Side-chain recognition between a minibinder and a polyketide cyclase family protein

The target was the polyketide cyclase / dehydrase and lipid transport protein of Candidatus Planktophila lacus.

Target sequence: MSDMSSSTISIDAPLDQVAATLFAIADYPQWSGAFKKVDVLESDGQGRATKATLSVDAGAVKDVVTLNFEWAEAPSKVTFSLEDANILTKMDGAYLLKSLDSDTTSVTYELSVGLSMPIPAMMITKQEKSTIESALKQLKEHIEG

Starting binder: SELLEELLESDREFRAWLRTQPDVRSEEEVERRARAFRATMAAVHVIANPGAGAALEAFAALERIVAAQQ

Backbone model:
């Protein structure tokens, strides 16, 4: 059922500001050097990407992945899932936002990934947790800094 | 960096685990599978983290260190 890795961080910004930054998928290359290109293939009626391809260039790997995004519970939740990639067989993620007060937001990131090669589940979980923690810290630094 | 140290530890742990597997019979096979594992780590860290600029540097350093150990 739910076997996702997750972590939670507090960001000193109003929920709407955190959501505006986090939900602007097309802007990610501007504050991340890791995404070479983001192509929005489909959008909802509010300009939010519902399907996009992301071009990745990271060390020994280059990949183009297609992600689907669900905004039905925005701004408190956005989910994404992998449609197509060369390295990964599954990637399901969720960001959950909760206002702690008018100037502070709790952000929980949940992530589960799958691969075709045999890797012990605990090693995959370690990478999920490391990625989650890095993503939350970088989001916080980007917004607060 | 802290991320680089985590990646190095993960690479060492995966290689150690590979050497316990009965279908892994050579260091060439260990390296082949470890290279795929490092690509997987990179994909996860970059695709799932929009602020992944620091991850790029760590993965580049990881590859240099691993290459030097060959």
């Amino acid at each position: 059922m739910s076997d996702m890795s997750s972590s939670t961080i507090s960001i000193d910004a109003p929920l709407d500001q955190v959501a505006a930054t986090l939900f602007a998928i097309a802007d990610y290359p501007q504050w991340s050097g890791a995404f070479k290109k983001v192509d929005v293939l489909e959008s909802d009626g509010q300009g939010r990407a519902t399907k996009a391809t992301l071009s990745v260039d990271a060390g020994a790997v280059k990949d183009v992945v297609t992600l689907n995004f669900e905004w039905a519970e925005a701004p408190s939740k956005v989910t994404f899932s992998l449609e197509d990639a060369n390295i990964l067989t599954k990637m399901d993620g969720a960001y959950l936002l909760k206002s702690l007060d008018s100037d502070t937001t709790s952000v929980t990131y949940e992530l589960s990934v799958g691969l075709s090669m045999p890797i012990p589940a605990m090693m995959i979980t370690k990478q999920e947790k490391s990625t989650i923690e890095s993503a939350l810290k970088q989001l916080k630094e980007h917004i607060e800094g | 960096s802290e991320l680089l140290e985590e990646l190095l530890e993960s690479d060492r742990e995966f290689r150690a685990w590979l050497r316990t597997q009965p279908d892994v019979r050579s260091e060439e096979e260990v390296e082949r599978r470890a290279r795929a594992f490092r690509a997987t780590m990179a994909a996860v860290h970059v695709i799932a983290n929009p602020g992944a600029g620091a991850a790029l540097e760590a993965f580049a350093a990881l590859e240099r260190i691993v290459a030097a150990q060959q």

Every structure and binding effect described here was predicted by computation, not measured.

The first design carried F37Y, A42G, V46I and I47A in the binder's second helix. F37 had touched target I119, A42 had grazed target A58 and V61, and V46 and I47 had flanked target V56. Predicted binding moved in neither direction, and the starting binder remained the reference. Y37 added target M117 and M123, while A47 kept target V65 and M91 but lost V56, so gains and losses may have cancelled.

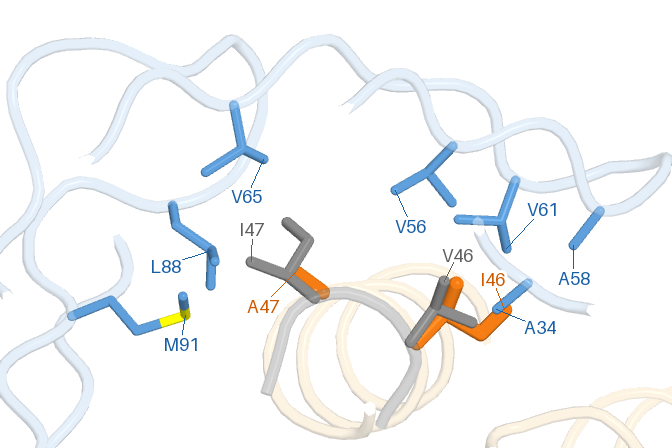
I47A and V46I near target V56, V61, V65 and M91, with old side chains gray, new ones orange and target residues blue. Only one of the repeated predictions is pictured each time, with dashes for its possible hydrogen bonds; the description keeps to bonds found in a majority of the models.

I47F was paired with G53E in the third helix. I47 had rested against target V56, V65 and M91, and G53 had skimmed the target's S32–A34 loop. The mutant was classed as strongly affinity-reducing in the prediction. No reliable binding arrangement emerged, and either larger side chain might have lacked room.

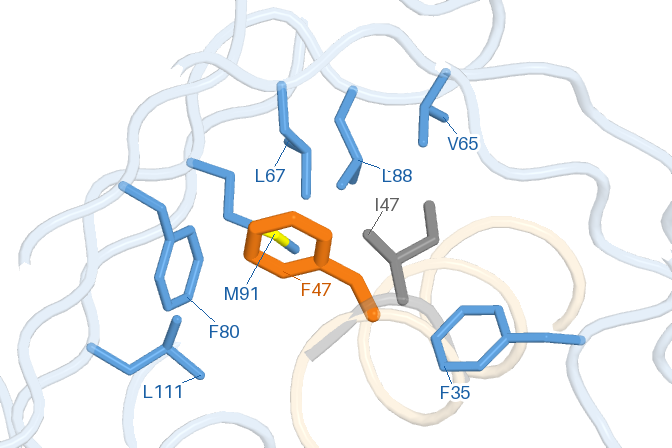
I47F laid onto the reference pose, near target F35, V65, L67 and M91.

E9Y, V46D and P50Y replaced a first-helix salt bridge to target K126, a valine against target A34, V56 and A58, and a loop proline against target Y28 and W31. Recognition was expected to deteriorate sharply. The complex could not be modelled with confidence; burying aspartate among nonpolar groups was one plausible cost.

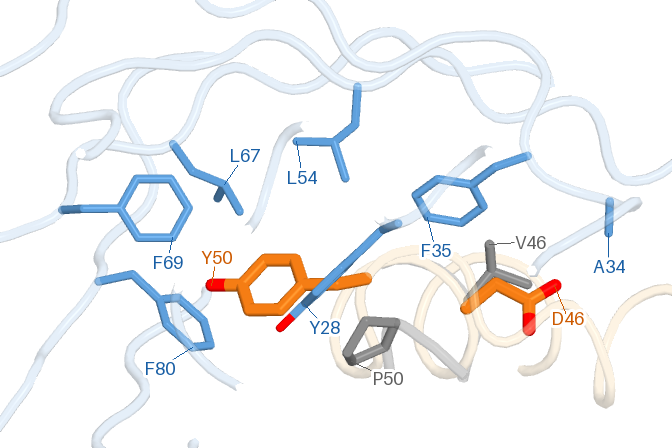
P50Y and V46D near target Y28, A34, F35 and L54.

The next design combined E6Y, M41Y, V46F and F59N. E6 had hydrogen-bonded to target S130, M41 had touched target Q127, V46 had adjoined target V56, and F59 had lacked a steady partner. In the model, these mutations hurt binding. Both tyrosines bonded to the target backbone and F46 added target V61, but binder E9 and S10 lost their polar links, suggesting that the rings disturbed the first helix's fit.

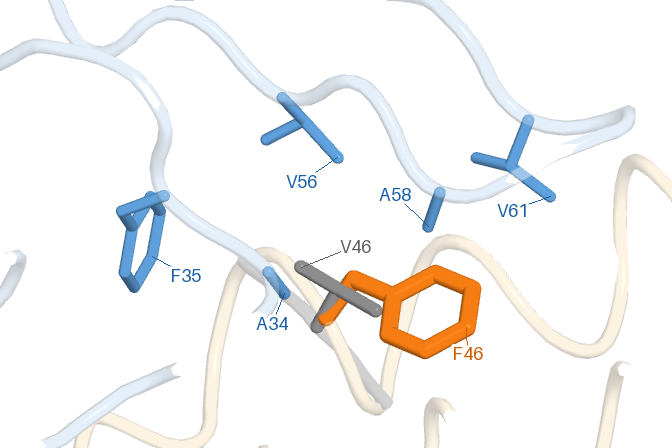
V46F near target A34, F35, V56, A58 and V61.

A39M, T40K, A43L and H45R all lay in the second helix. The old residues had met target V61, L115, the I87–L88 pair, and the Q127–T131 stretch, respectively. Predicted binding moved upward, and this design became the reference. K40 bonded to the backbone of target I87 and L115, while L43 extended to target V56, V61, D63 and V65. M39 touched target A60, and R45 bonded to target Q127 and S130. Longer side chains probably filled unused space, though none could be credited alone.

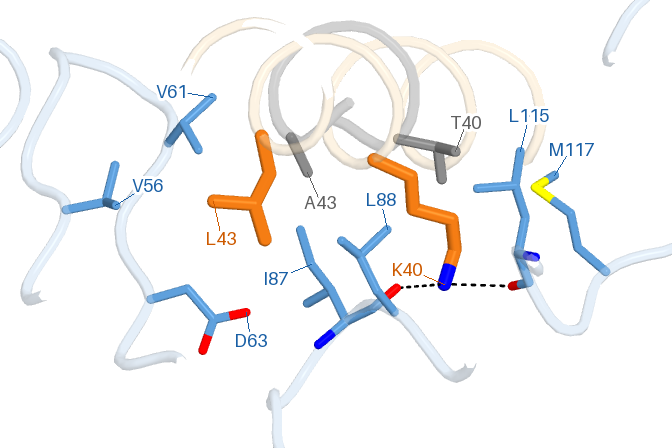
A43L and T40K near target V56, V61, D63, I87, L88 and L115.

F14Y, W17L and N49W altered two first-helix aromatics covering the target's M117–M123 segment and a loop asparagine bonded to target Q138. The computed effect was a large reduction in affinity. Y14 lost target M117, L17 retained only target P120, and W49 made just glancing contact. Thinner hydrophobic cover and the missing hydrogen bond probably both mattered.

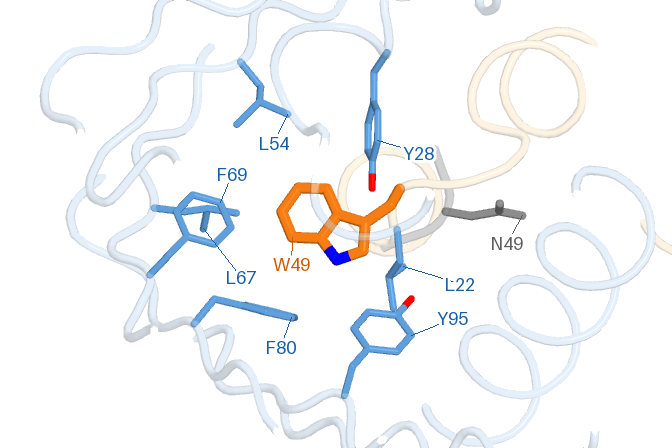
N49W near target Y28, L54, L67 and Y95.

E6D, R45K and P50R changed the partners of target S130, of Q127 and S130, and of Y28 and W31, respectively. Recognition was expected to continue essentially unaltered, and the reference was retained. D6 lost its hydrogen bond, but K45 bonded to target Q127, S130 and T131, and R50 still lay against the aromatic pair. Both substitutes apparently preserved their positions' roles.

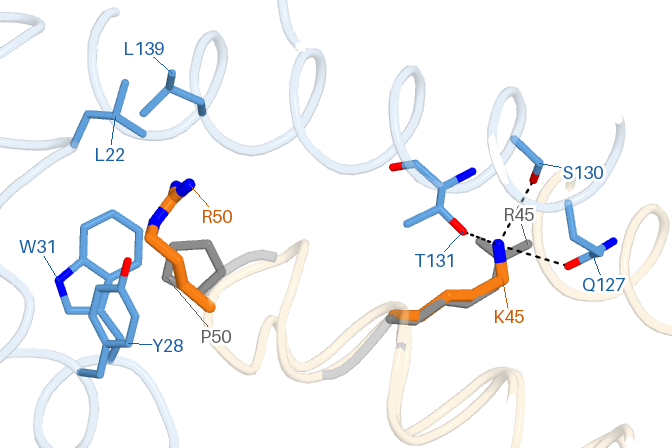
P50R and R45K near target Y28, W31, Q127, S130 and T131.

E13T and L56M replaced a first-helix salt bridge to target K126 and a third-helix contact with target A34 and A58. They neither helped nor hurt modelled binding appreciably and were not kept. T13 touched target M123, and M56 preserved leucine's contacts while adding target G33, suggesting that the salt bridge was dispensable here.

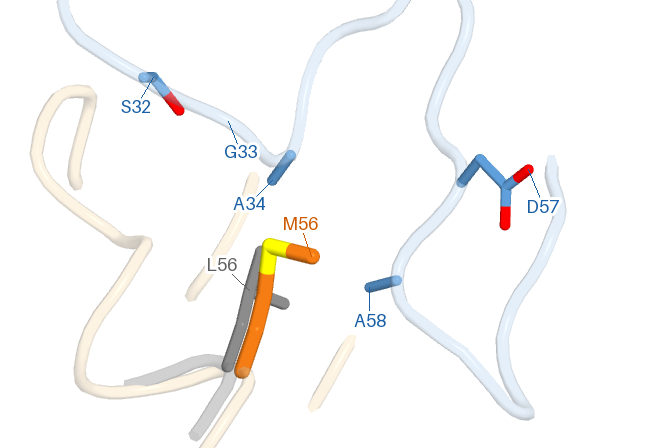
L56M near target G33, A34 and A58.

F14L, F37K, K40V and L43F came next. Both phenylalanines had touched target M117 and I119, K40 had bonded to the target backbone, and L43 had sat amid target V56, V65 and L88. Predicted binding fell steeply. No dependable complex was obtained, leaving a charge on a nonpolar patch, lost hydrogen bonds and crowding as possible causes.

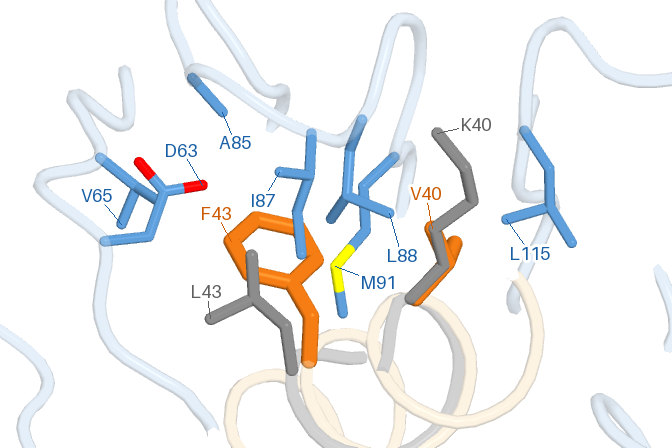
L43F and K40V laid onto the reference pose, near target V65, I87, L88 and L115.

E6P, R33L and L56P placed a mutation in each helix. E6 had bonded to target S130, R33 had brushed target M117 and P118, and L56 had covered target A34 and A58. The prediction classed the mutant as affinity-reducing. P6 bonded through its backbone to target Q127 and L33 remained peripheral, while P56 lost steady contact. Proline, lacking an amide hydrogen, may also have distorted the helices.

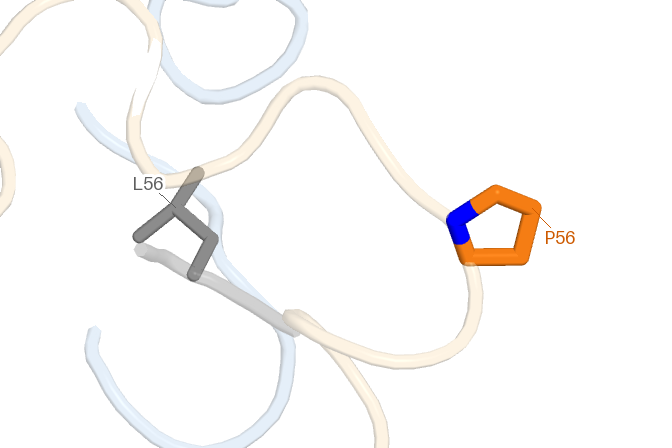
L56P, with the old binder laid onto the new pose and no target residue close enough to draw.

R45T and A52Q replaced the arginine bonded to target Q127 and S130 and a third-helix alanine near target S32 and Q138. Recognition was expected to deteriorate. Q52 gained contact with target S32 and F35, but T45 only grazed target T131, apparently too short to maintain the hydrogen bonds.

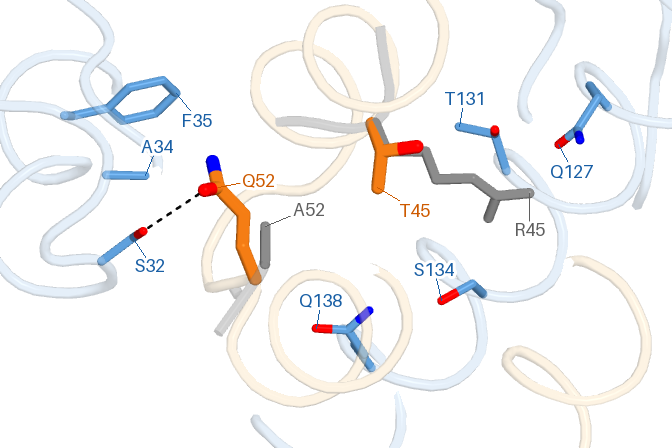
R45T and A52Q near target S32, F35, Q127 and T131.

K40I and M41H changed the lysine bonded to the backbone of target I87 and L115 and its neighbour against target L115 and Q127. They hurt computed binding severely. I40 kept nonpolar contact but could not donate side-chain hydrogen bonds, and H41 lost target L115. The missing amine was a likely cause, though it was not tested alone.

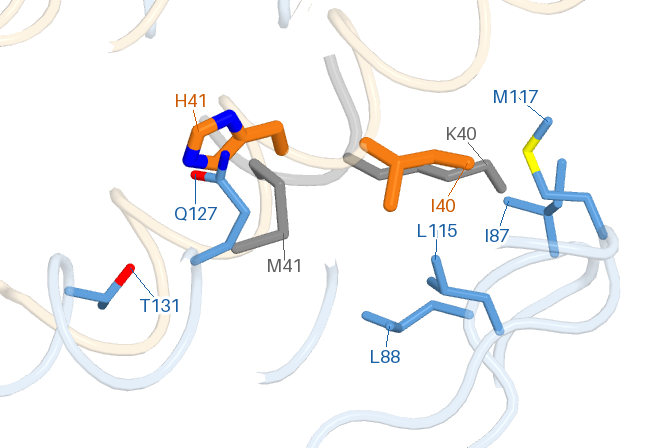
K40I and M41H near target I87, L115, M117 and Q127.

A36M, I47V and A58D were then introduced. Second-helix A36 had grazed target M117, I47 had touched target V65, L67 and M91, and third-helix A58 had lacked a steady partner. Predicted binding rose, making this the reference. M36 settled against target M117, V47 kept isoleucine's partners, and D58 made no lasting contact. Fuller cover of target M117 may have helped, as may a new backbone bond from binder G53 to target S32 and binder E9's restored salt bridge.

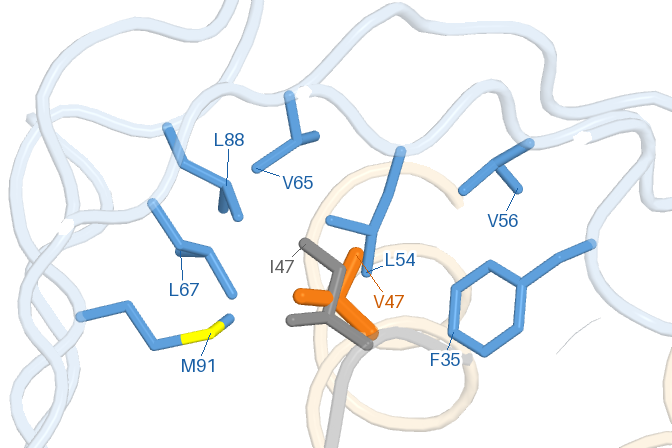
I47V near target V56, V65, L67 and M91.

F37I and R45F replaced a ring spanning target L115, M117, I119 and Q127 and the arginine bonded to target Q127 and S130. The computed classification was affinity-reducing. I37 retained only target M117 and I119, while F45 leaned on target T131 and S134 without hydrogen bonds. Both reach and polarity seemed to have been sacrificed.

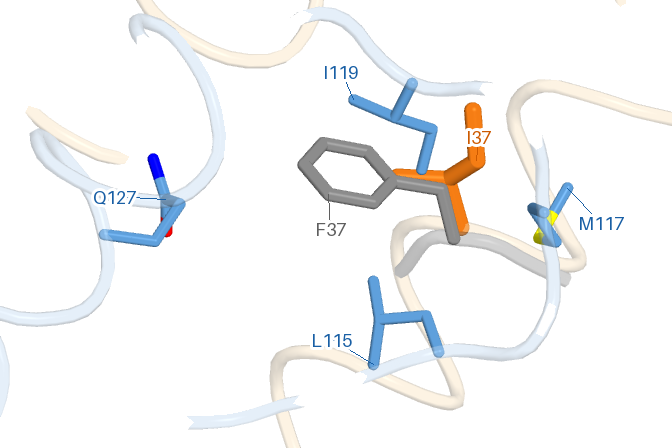
F37I near target L115, M117, I119 and Q127.

L3W, E6Q, E9D and A54L were combined next. L3 and A54 had been marginal, near target S130 and Q138 respectively, while E6 had bonded to target S130 and E9 to target K126. Recognition was expected to weaken. Q6 kept its bond, D9 lost the salt bridge, and neither W3 nor L54 gained a firm hold. Binder W17 and F37 also shed nonpolar contacts, perhaps the greater cost.

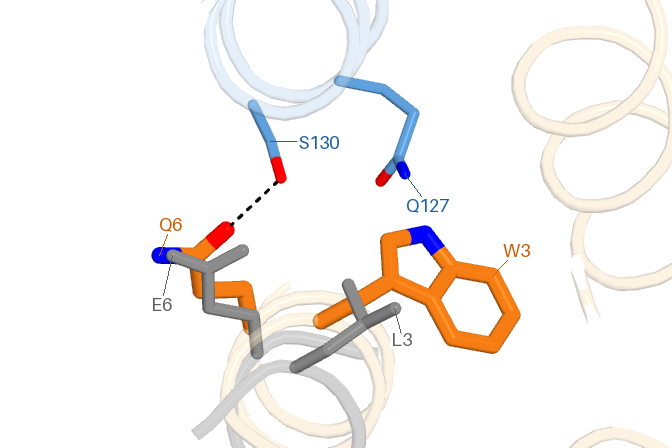
E6Q and L3W near target Q127 and S130.

E9R and A42I changed the glutamate paired with target K126 and a second-helix alanine just within reach of target V61. The pair helped modelled binding and gave a new reference. R9 had no steady partner, whereas I42 pressed against target V61. The added hydrophobic contact was the likelier cause, and this salt bridge appeared unnecessary.

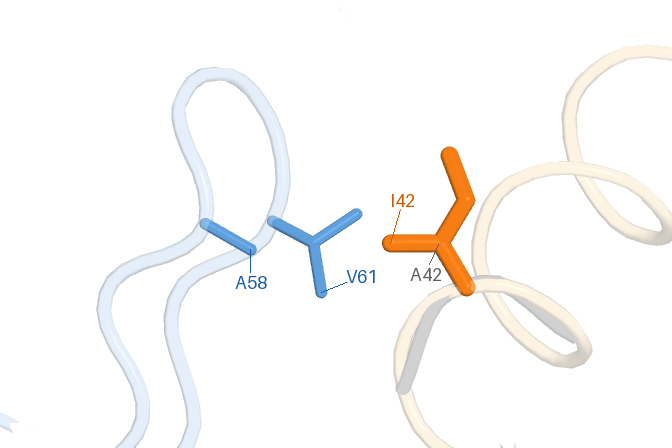
A42I near target A58 and V61.

E13T, V47T and L56A altered the remaining salt bridge to target K126, the valine against target V65, L67 and M91, and the leucine over target A34 and A58. Predicted binding dropped sharply. T13 touched target M123, T47 retained only target M91, and A56 lost steady contact. Since E13T had been tolerated earlier, albeit with E9 present, suspicion fell mainly on the hydroxyl in a nonpolar site and the truncated leucine.

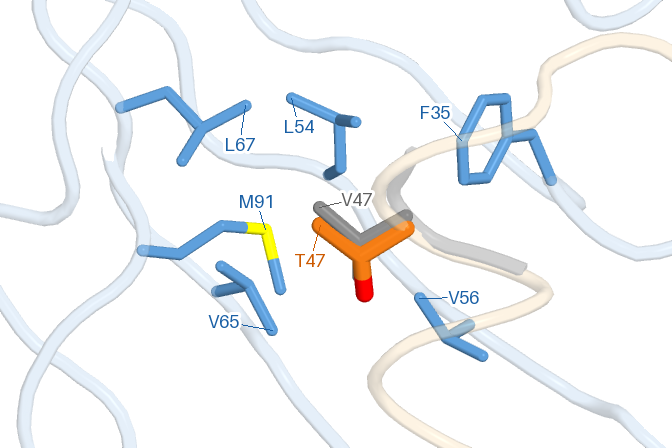
V47T near target V56, V65, L67 and M91.

The best design overall carried E9R, A36M, A39M, T40K, A42I, A43L, H45R, I47V and A58D. It had a confidently modelled interface and was predicted to bind far better than the starting binder.

Final binder: SELLEELLRSDREFRAWLRTQPDVRSEEEVERRARMFRMKMILVRVVANPGAGAALEDFAALERIVAAQQ

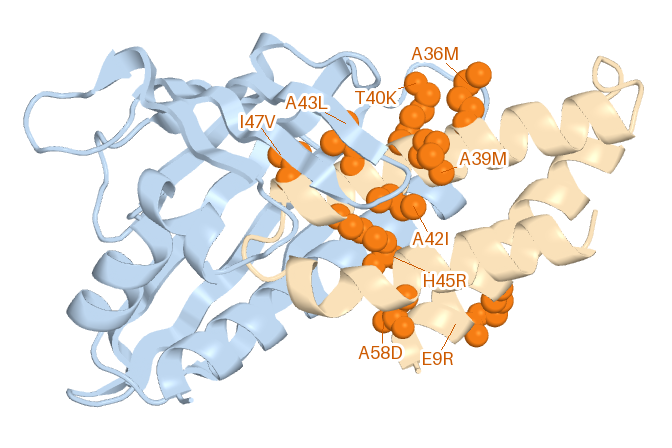
The final complex, with the target pale blue, the binder pale orange and side chains that differ from the start as orange spheres.

The predictions favored a largely hydrophobic second helix: leucine at 43 and valines at 44, 46 and 47 against the target's strands, isoleucine at 42 against target V61, and methionines at 36, 39 and 41. Aromatics at binder positions 14, 17 and 37 covered the target's L115–M123 segment, and leucine or methionine at 56 covered target A34 and A58. The preferred polar anchors were lysine at 40, bonding to the target backbone, and arginine or lysine at 45, reaching target Q127 and S130. Although mutations were always tested in groups, the predictions argued against aromatic or polar side chains at 46 and 47, branched nonpolar residues at 40, short or nonpolar residues at 45, tryptophan at 49, and proline or alanine at 56.